User: An arginine sits midway along a strand of my target, a sigma 54 modulation protein / S30EA ribosomal protein from Planctomycetaceae. What suits the surface around it?

Target: MTITFTDRNQLLTHQLKQLCERRLEYALSRFQSMIKSIEFSVSDLNGPRGGIDKACRVRIRHRTGHVIVNHKHEDLAVCISKIAEKASRALSRKRSRSQKFNRTRHTDLIET

Starting minibinder: MTEEEYEEFLRRAKERLRAKYGDEFIAQNEKFARNGGIDEDDEGYIPALDAATDHLFEHGDVEAALAILDQ

Advisor: That is the target's Arg57, on a sheet flanked by a helix rich in lysine and arginine. All structures and binding effects here are computed, not measured.

User: Binder loop residue Glu40 contacts target Gly65 and His66, pairing backbones with the latter. Is E40D stronger or weaker?

Advisor: Neither; predicted binding is about equal, so the starting design remains the current lead. Aspartate keeps the pairing and adds a salt bridge to target Lys94, without evident benefit.

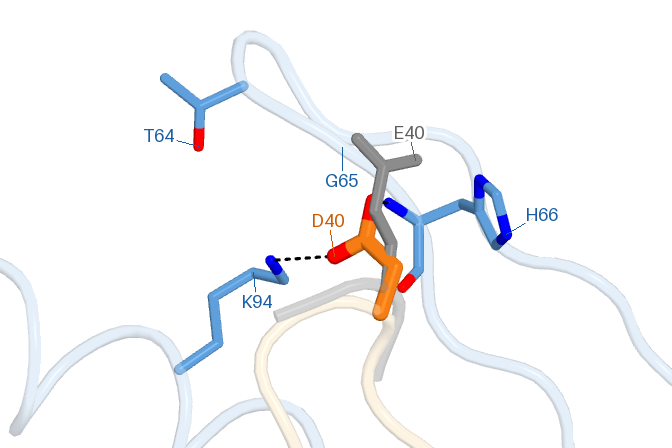
E40D near target His66 and Lys94, with the old side chain gray, the new orange and target residues blue. Throughout, dashed lines are the polar contacts of just the one model drawn; the text goes by what most predictions agree on, which may be fewer bonds.

User: Binder Ile38 pairs backbones with target Ile68. In the binder's third helix, Thr53 touches target Arg57, while Phe57 covers target Ser41 to Ser43 and Ala55 to Arg57. Does I38V+T53I+F57M beat the current lead?

Advisor: No, it is a poorer binder in the model, with no reliable placement. Losing the broad aromatic ring may matter, but that edit isn't isolated.

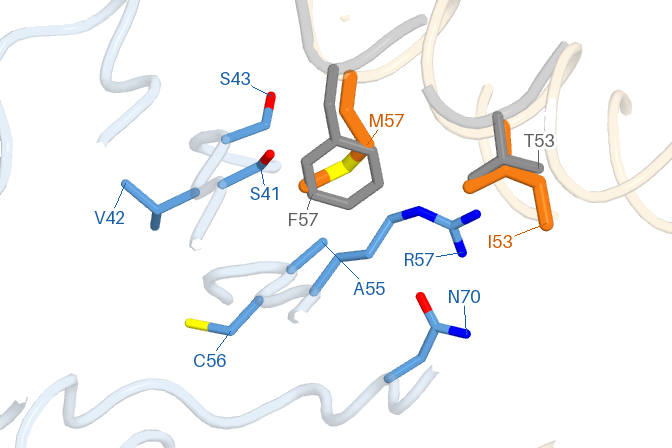
F57M and T53I near target Ser41, Ala55 and Arg57.

User: Binder Asp39 touches target Val67 and forms salt bridges with Lys94 and Arg97; Glu40 holds target His66. What does D39V+E40T do?

Advisor: Improvement, by prediction, making it the current lead. Binder Val39 rests against target Ala90 and Lys94, and Thr40 keeps the backbone pairing. Nonpolar packing may suit this spot better than charge, though either edit could be responsible.

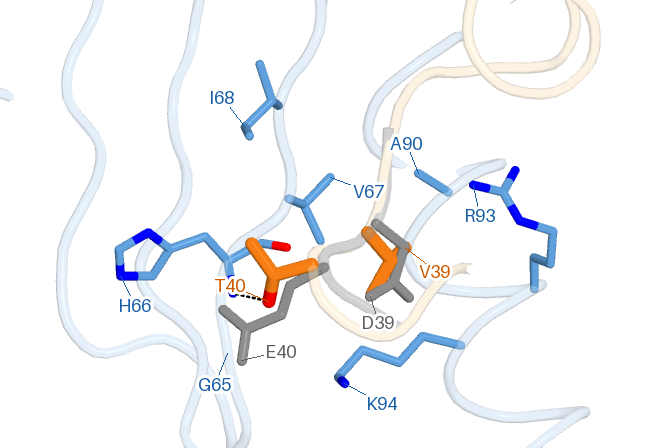
D39V+E40T near target His66, Ala90 and Lys94.

User: Glu7, in the binder's first helix, forms a salt bridge with target Lys72; Asp54, in its third, bridges to target Arg57 and Arg59. Is E7M+D54N a weaker or stronger partner?

Advisor: Apparently neither in the model, so it isn't kept. Binder Met7 has no lasting contact and Asn54 only grazes the arginines. Those bridges seem dispensable, or new contacts compensate, such as binder Glu58 against target Thr6.

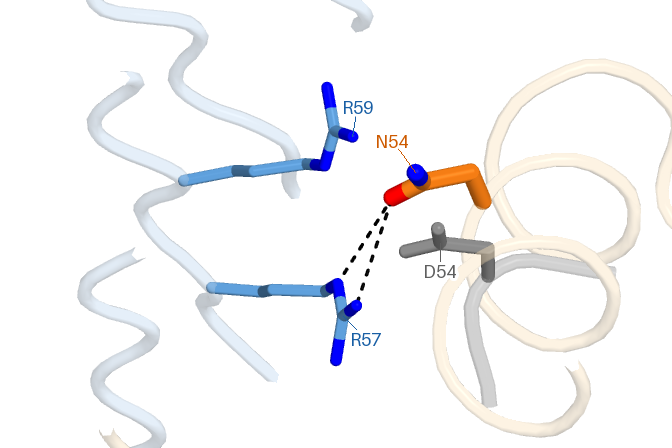
D54N beside target Arg57 and Arg59.

User: Binder Asp54 has those bridges, and Glu58 brushes target Thr6 and Arg8. Is D54P+E58A predicted to bind better?

Advisor: No, predicted far worse, without a dependable pose. Since asparagine is tolerated at 54, proline distorting the helix is likelier than lost charge, although E58A could contribute.

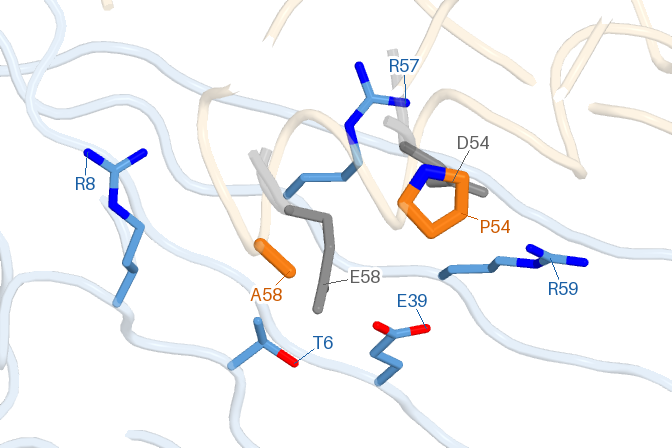
D54P+E58A near target Thr6, Arg8, Arg57 and Arg59.

User: Binder Glu3 contacts target Leu45 and Lys72 but lies near the like-charged Asp53. Binder Ile38 pairs with target Ile68, and Glu58 hardly reaches the target. Stronger or weaker with E3L+I38W+E58H?

Advisor: Stronger, as modelled, and it becomes the current lead. The binder shifts: Leu3 lies against target Lys72, His58 against Thr6, and Trp38 against Ile68 and Asn70, pairing backbones with Asn70. Less repulsion and added packing may help, but the credit can't be divided.

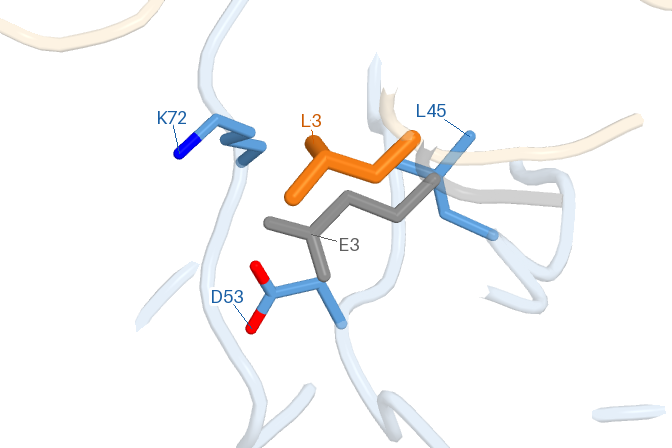
E3L near target Leu45, Asp53 and Lys72.

User: Given those contacts of binder Trp38, is W38G better than the current lead?

Advisor: No, they are predicted to be on par, and tryptophan stays. Glycine keeps the backbone bond to target Asn70, and new hydrogen bonds appear elsewhere. The backbone seems to matter more here than the ring.

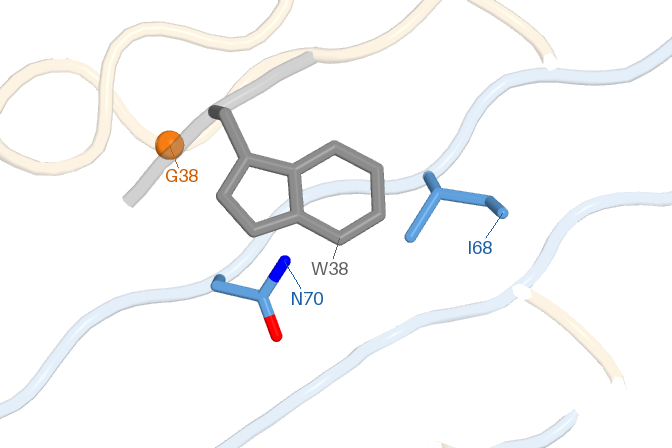
W38G beside target Ile68 and Asn70.

User: Binder Thr40 now pairs backbones with target Ile68. A verdict on T40L?

Advisor: Improvement is the prediction, so this is the current lead. Leucine makes the same backbone bond, and the contacts don't explain the gain.

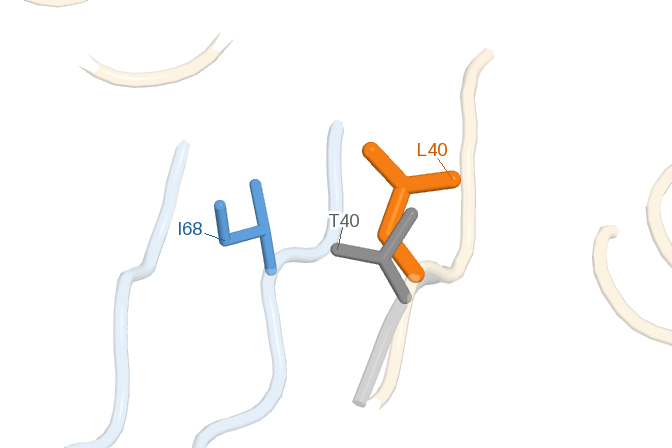
T40L beside target Ile68.

User: Phe32, in the binder's second helix, leans on target Arg93, and loop residue Gly37 skims target Asn70. Is F32N+G37A a weaker or stronger partner?

Advisor: Far weaker, it appears from the model. Binder Asn32 scarcely reaches target Arg93, and Ala37 only brushes Ile68 and Val69. The ring's packing may be missed, or the loop may need glycine's flexibility.

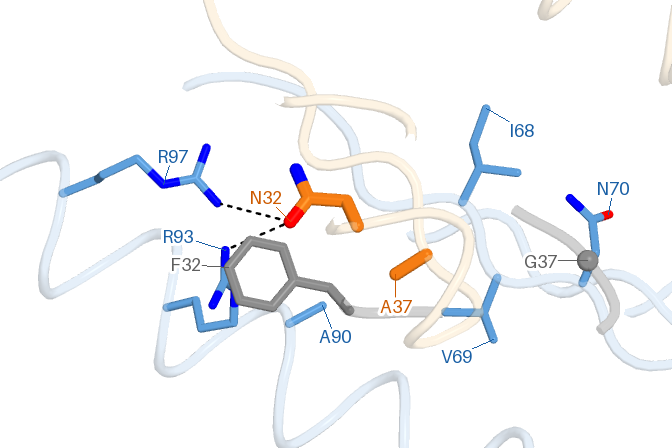
F32N+G37A near target Ile68, Val69 and Arg93.

User: In the binder's loop, Arg34 has no persistent contact, while Tyr45 rests on target His66 and Ile68. Is R34T+Y45Q predicted better?

Advisor: No, predicted worse. Binder Thr34 also makes no lasting contact, and Gln45 keeps only target His66. Losing aromatic cover over Ile68 is a plausible, unproven cause.

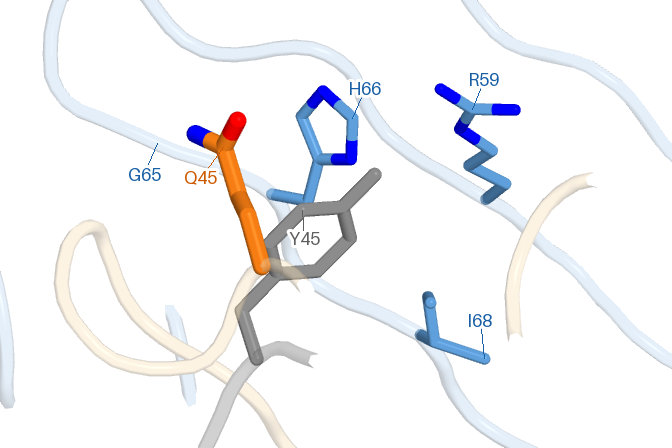
Y45Q beside target His66 and Ile68.

User: Binder Glu7 now only grazes target Lys72. Is E7R stronger or weaker?

Advisor: Weaker, by prediction. Arginine puts positive charge near that lysine, and binder His59 loses its hydrogen bond to target Arg8. Repulsion would fit, since neutral methionine was tolerated earlier.

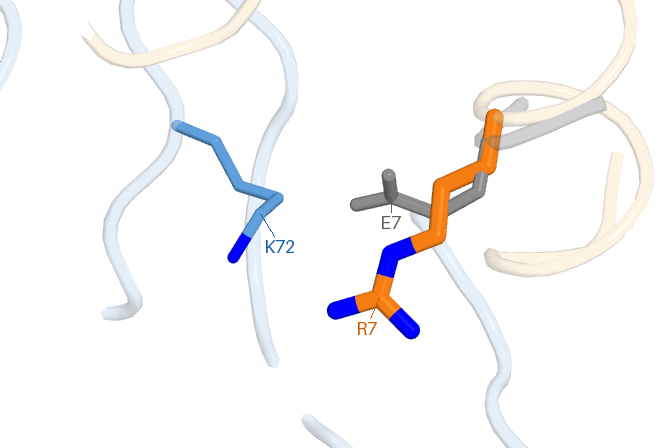
E7R beside target Lys72.

User: Binder Thr2 brushes target Leu45 and Asn46, Leu40 pairs with target Ile68, and Asp42 bonds to target His66 and Lys94. Does T2I+L40E+D42E beat the current lead?

Advisor: No, it is expected to bind more poorly. Binder Ile2 grazes target Leu45, and Glu40 pairs with and packs against Ile68. Binder Glu42 keeps the Lys94 salt bridge but loses the bond to His66's backbone, perhaps because it is longer. No single cause stands out.

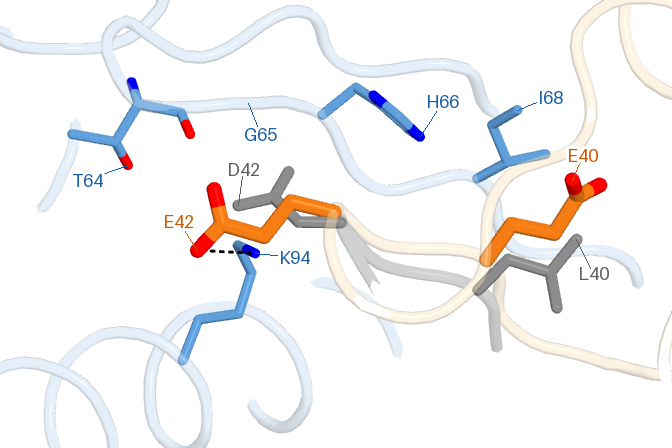
D42E and L40E near target His66, Ile68 and Lys94.

User: Binder Leu3 touches target Lys72, and Val39 touches target Val69 and Ala90. Binder Asp50, in the third helix, bridges to target Arg57 and Arg59 and contacts Ile68. A verdict on L3E+V39D+D50V?

Advisor: Decline, predicted to be large, with no trustworthy pose. Two nonpolar contacts become charged while the acid facing the arginines disappears; any of these could hurt.

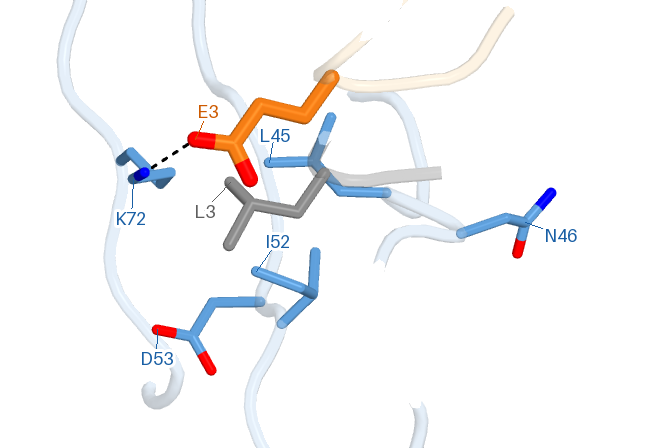
L3E near target Leu45, Asp53 and Lys72.

User: Binder Leu40 pairs with target Ile68, Asp41 skims target His66, and His59 has a backbone hydrogen bond with target Arg8. Is L40A+D41N+H59R a weaker or stronger partner?

Advisor: Much weaker, the model suggests. All those contacts persist, and binder Ala40 even packs against Ile68, so they don't explain it. Making the binder more positive against a basic surface might.

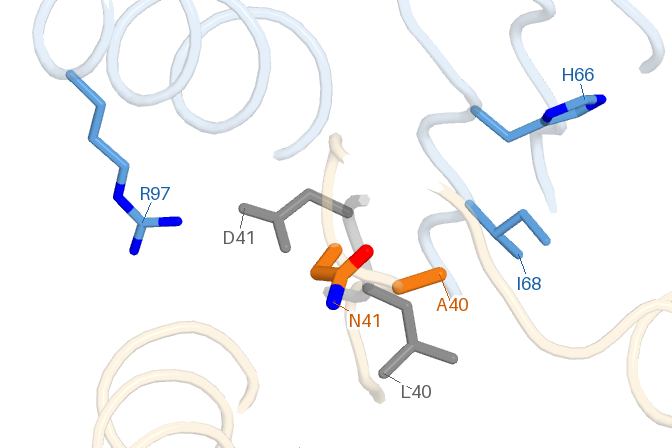
L40A and D41N near target His66, Ile68 and Arg97.

User: Binder Leu40 has its backbone pairing, Asp54 bridges to target Arg57 near the like-charged Glu39, and Phe57 spans the sheet. Is L40F+D54Q+F57K predicted better?

Advisor: No, predicted far worse, and its placement is uncertain. I suspect lysine, which replaces a broad ring with positive charge beside target Arg57, but the other edits may share the blame.

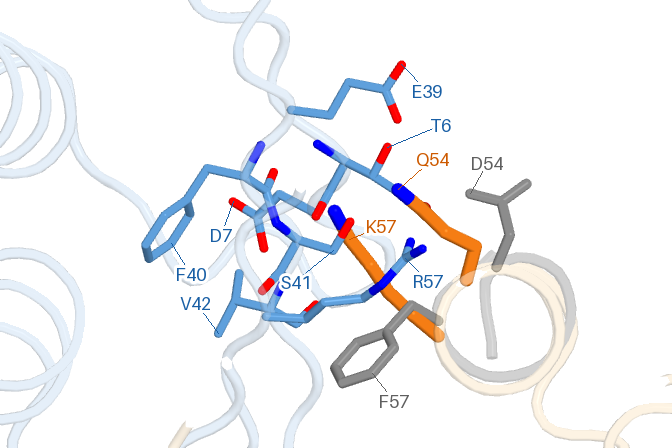
F57K and D54Q, laid onto the earlier design's pose, near target Glu39, Ser41 and Arg57.

User: Binder Thr2 lightly touches target Leu45 and Asn46. Is T2I alone stronger or weaker?

Advisor: Stronger in the prediction, and it becomes the current lead. Isoleucine only grazes Leu45, so contacts offer little explanation. This suggests that L40E or D42E drove the earlier combination's decline.

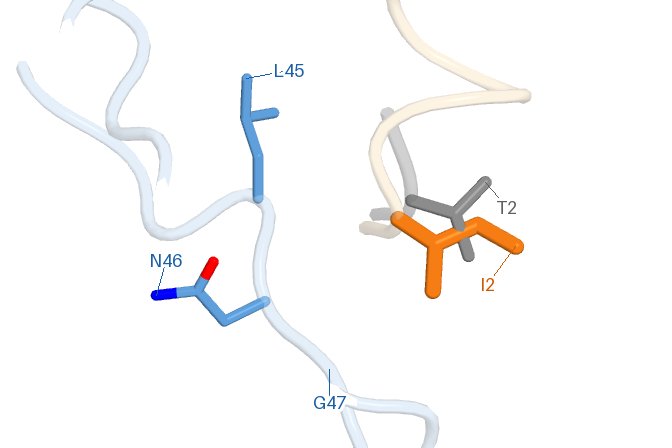
T2I near target Leu45 and Asn46.

User: Binder Trp38 packs and pairs backbones with target Asn70, and Leu40 pairs with target Ile68. Is W38I+L40Q better than the current lead?

Advisor: Yes, it is the better binder as computed, and is kept. Binder Ile38 only brushes the target strand, while Gln40 keeps its pairing and adds packing against Ile68. Alanine and glutamate also packed there in poorer variants, so the cause remains unclear.

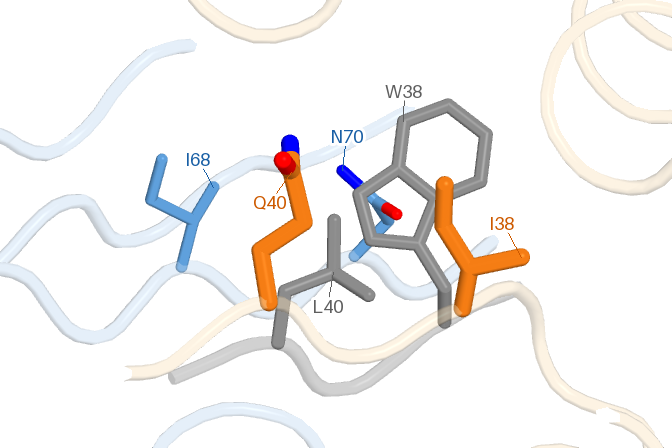
L40Q+W38I beside target Ile68 and Asn70.

User: Which design is best overall, and what does this target want?

Advisor: That last variant, predicted to bind far better than the start, with a confidently modelled interface.

Final design: MILEEYEEFLRRAKERLRAKYGDEFIAQNEKFARNGGIVQDDEGYIPALDAATDHLFHHGDVEAALAILDQ

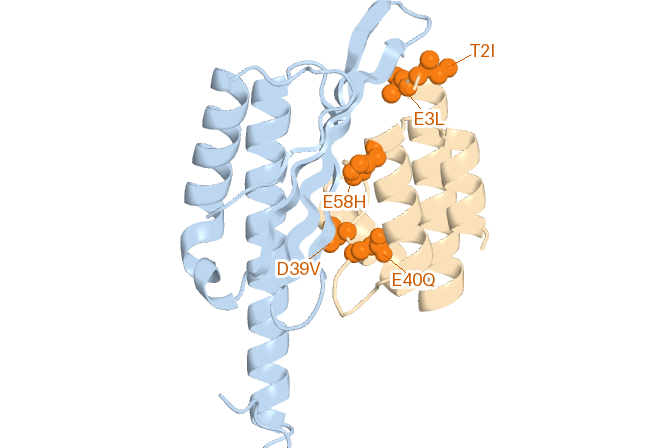
The final complex, with the target pale blue, the binder pale orange and side chains that differ from the start as orange spheres.

The predictions favor aromatic binder residues at three places: Phe57 across the sheet beside target Arg57, Phe32 against target Arg89, Ala90 and Arg93, and Tyr45 on target His66. They favor nonpolar side chains at binder positions 2 and 3, near target Leu45, Asn46 and Lys72, and at 39, against target Val69. Binder position 40 supplies a backbone bond to target Ile68, with leucine or glutamine in the best designs, while 38 accepts very different sizes.

Binder acids complement the target's positive charges: Asp50 meets Arg59, Asp41 meets Arg93 and Arg97, and Asp42 meets Lys94. Yet not every salt bridge pays, and the one from binder Asp54 seems optional.

The predictions disfavor positive charge near target Lys72, proline within the binder's third helix, and replacing those aromatics. Apart from positions 2, 7, 38 and 40, these preferences rest on combined edits and modelled contacts, so they are tentative.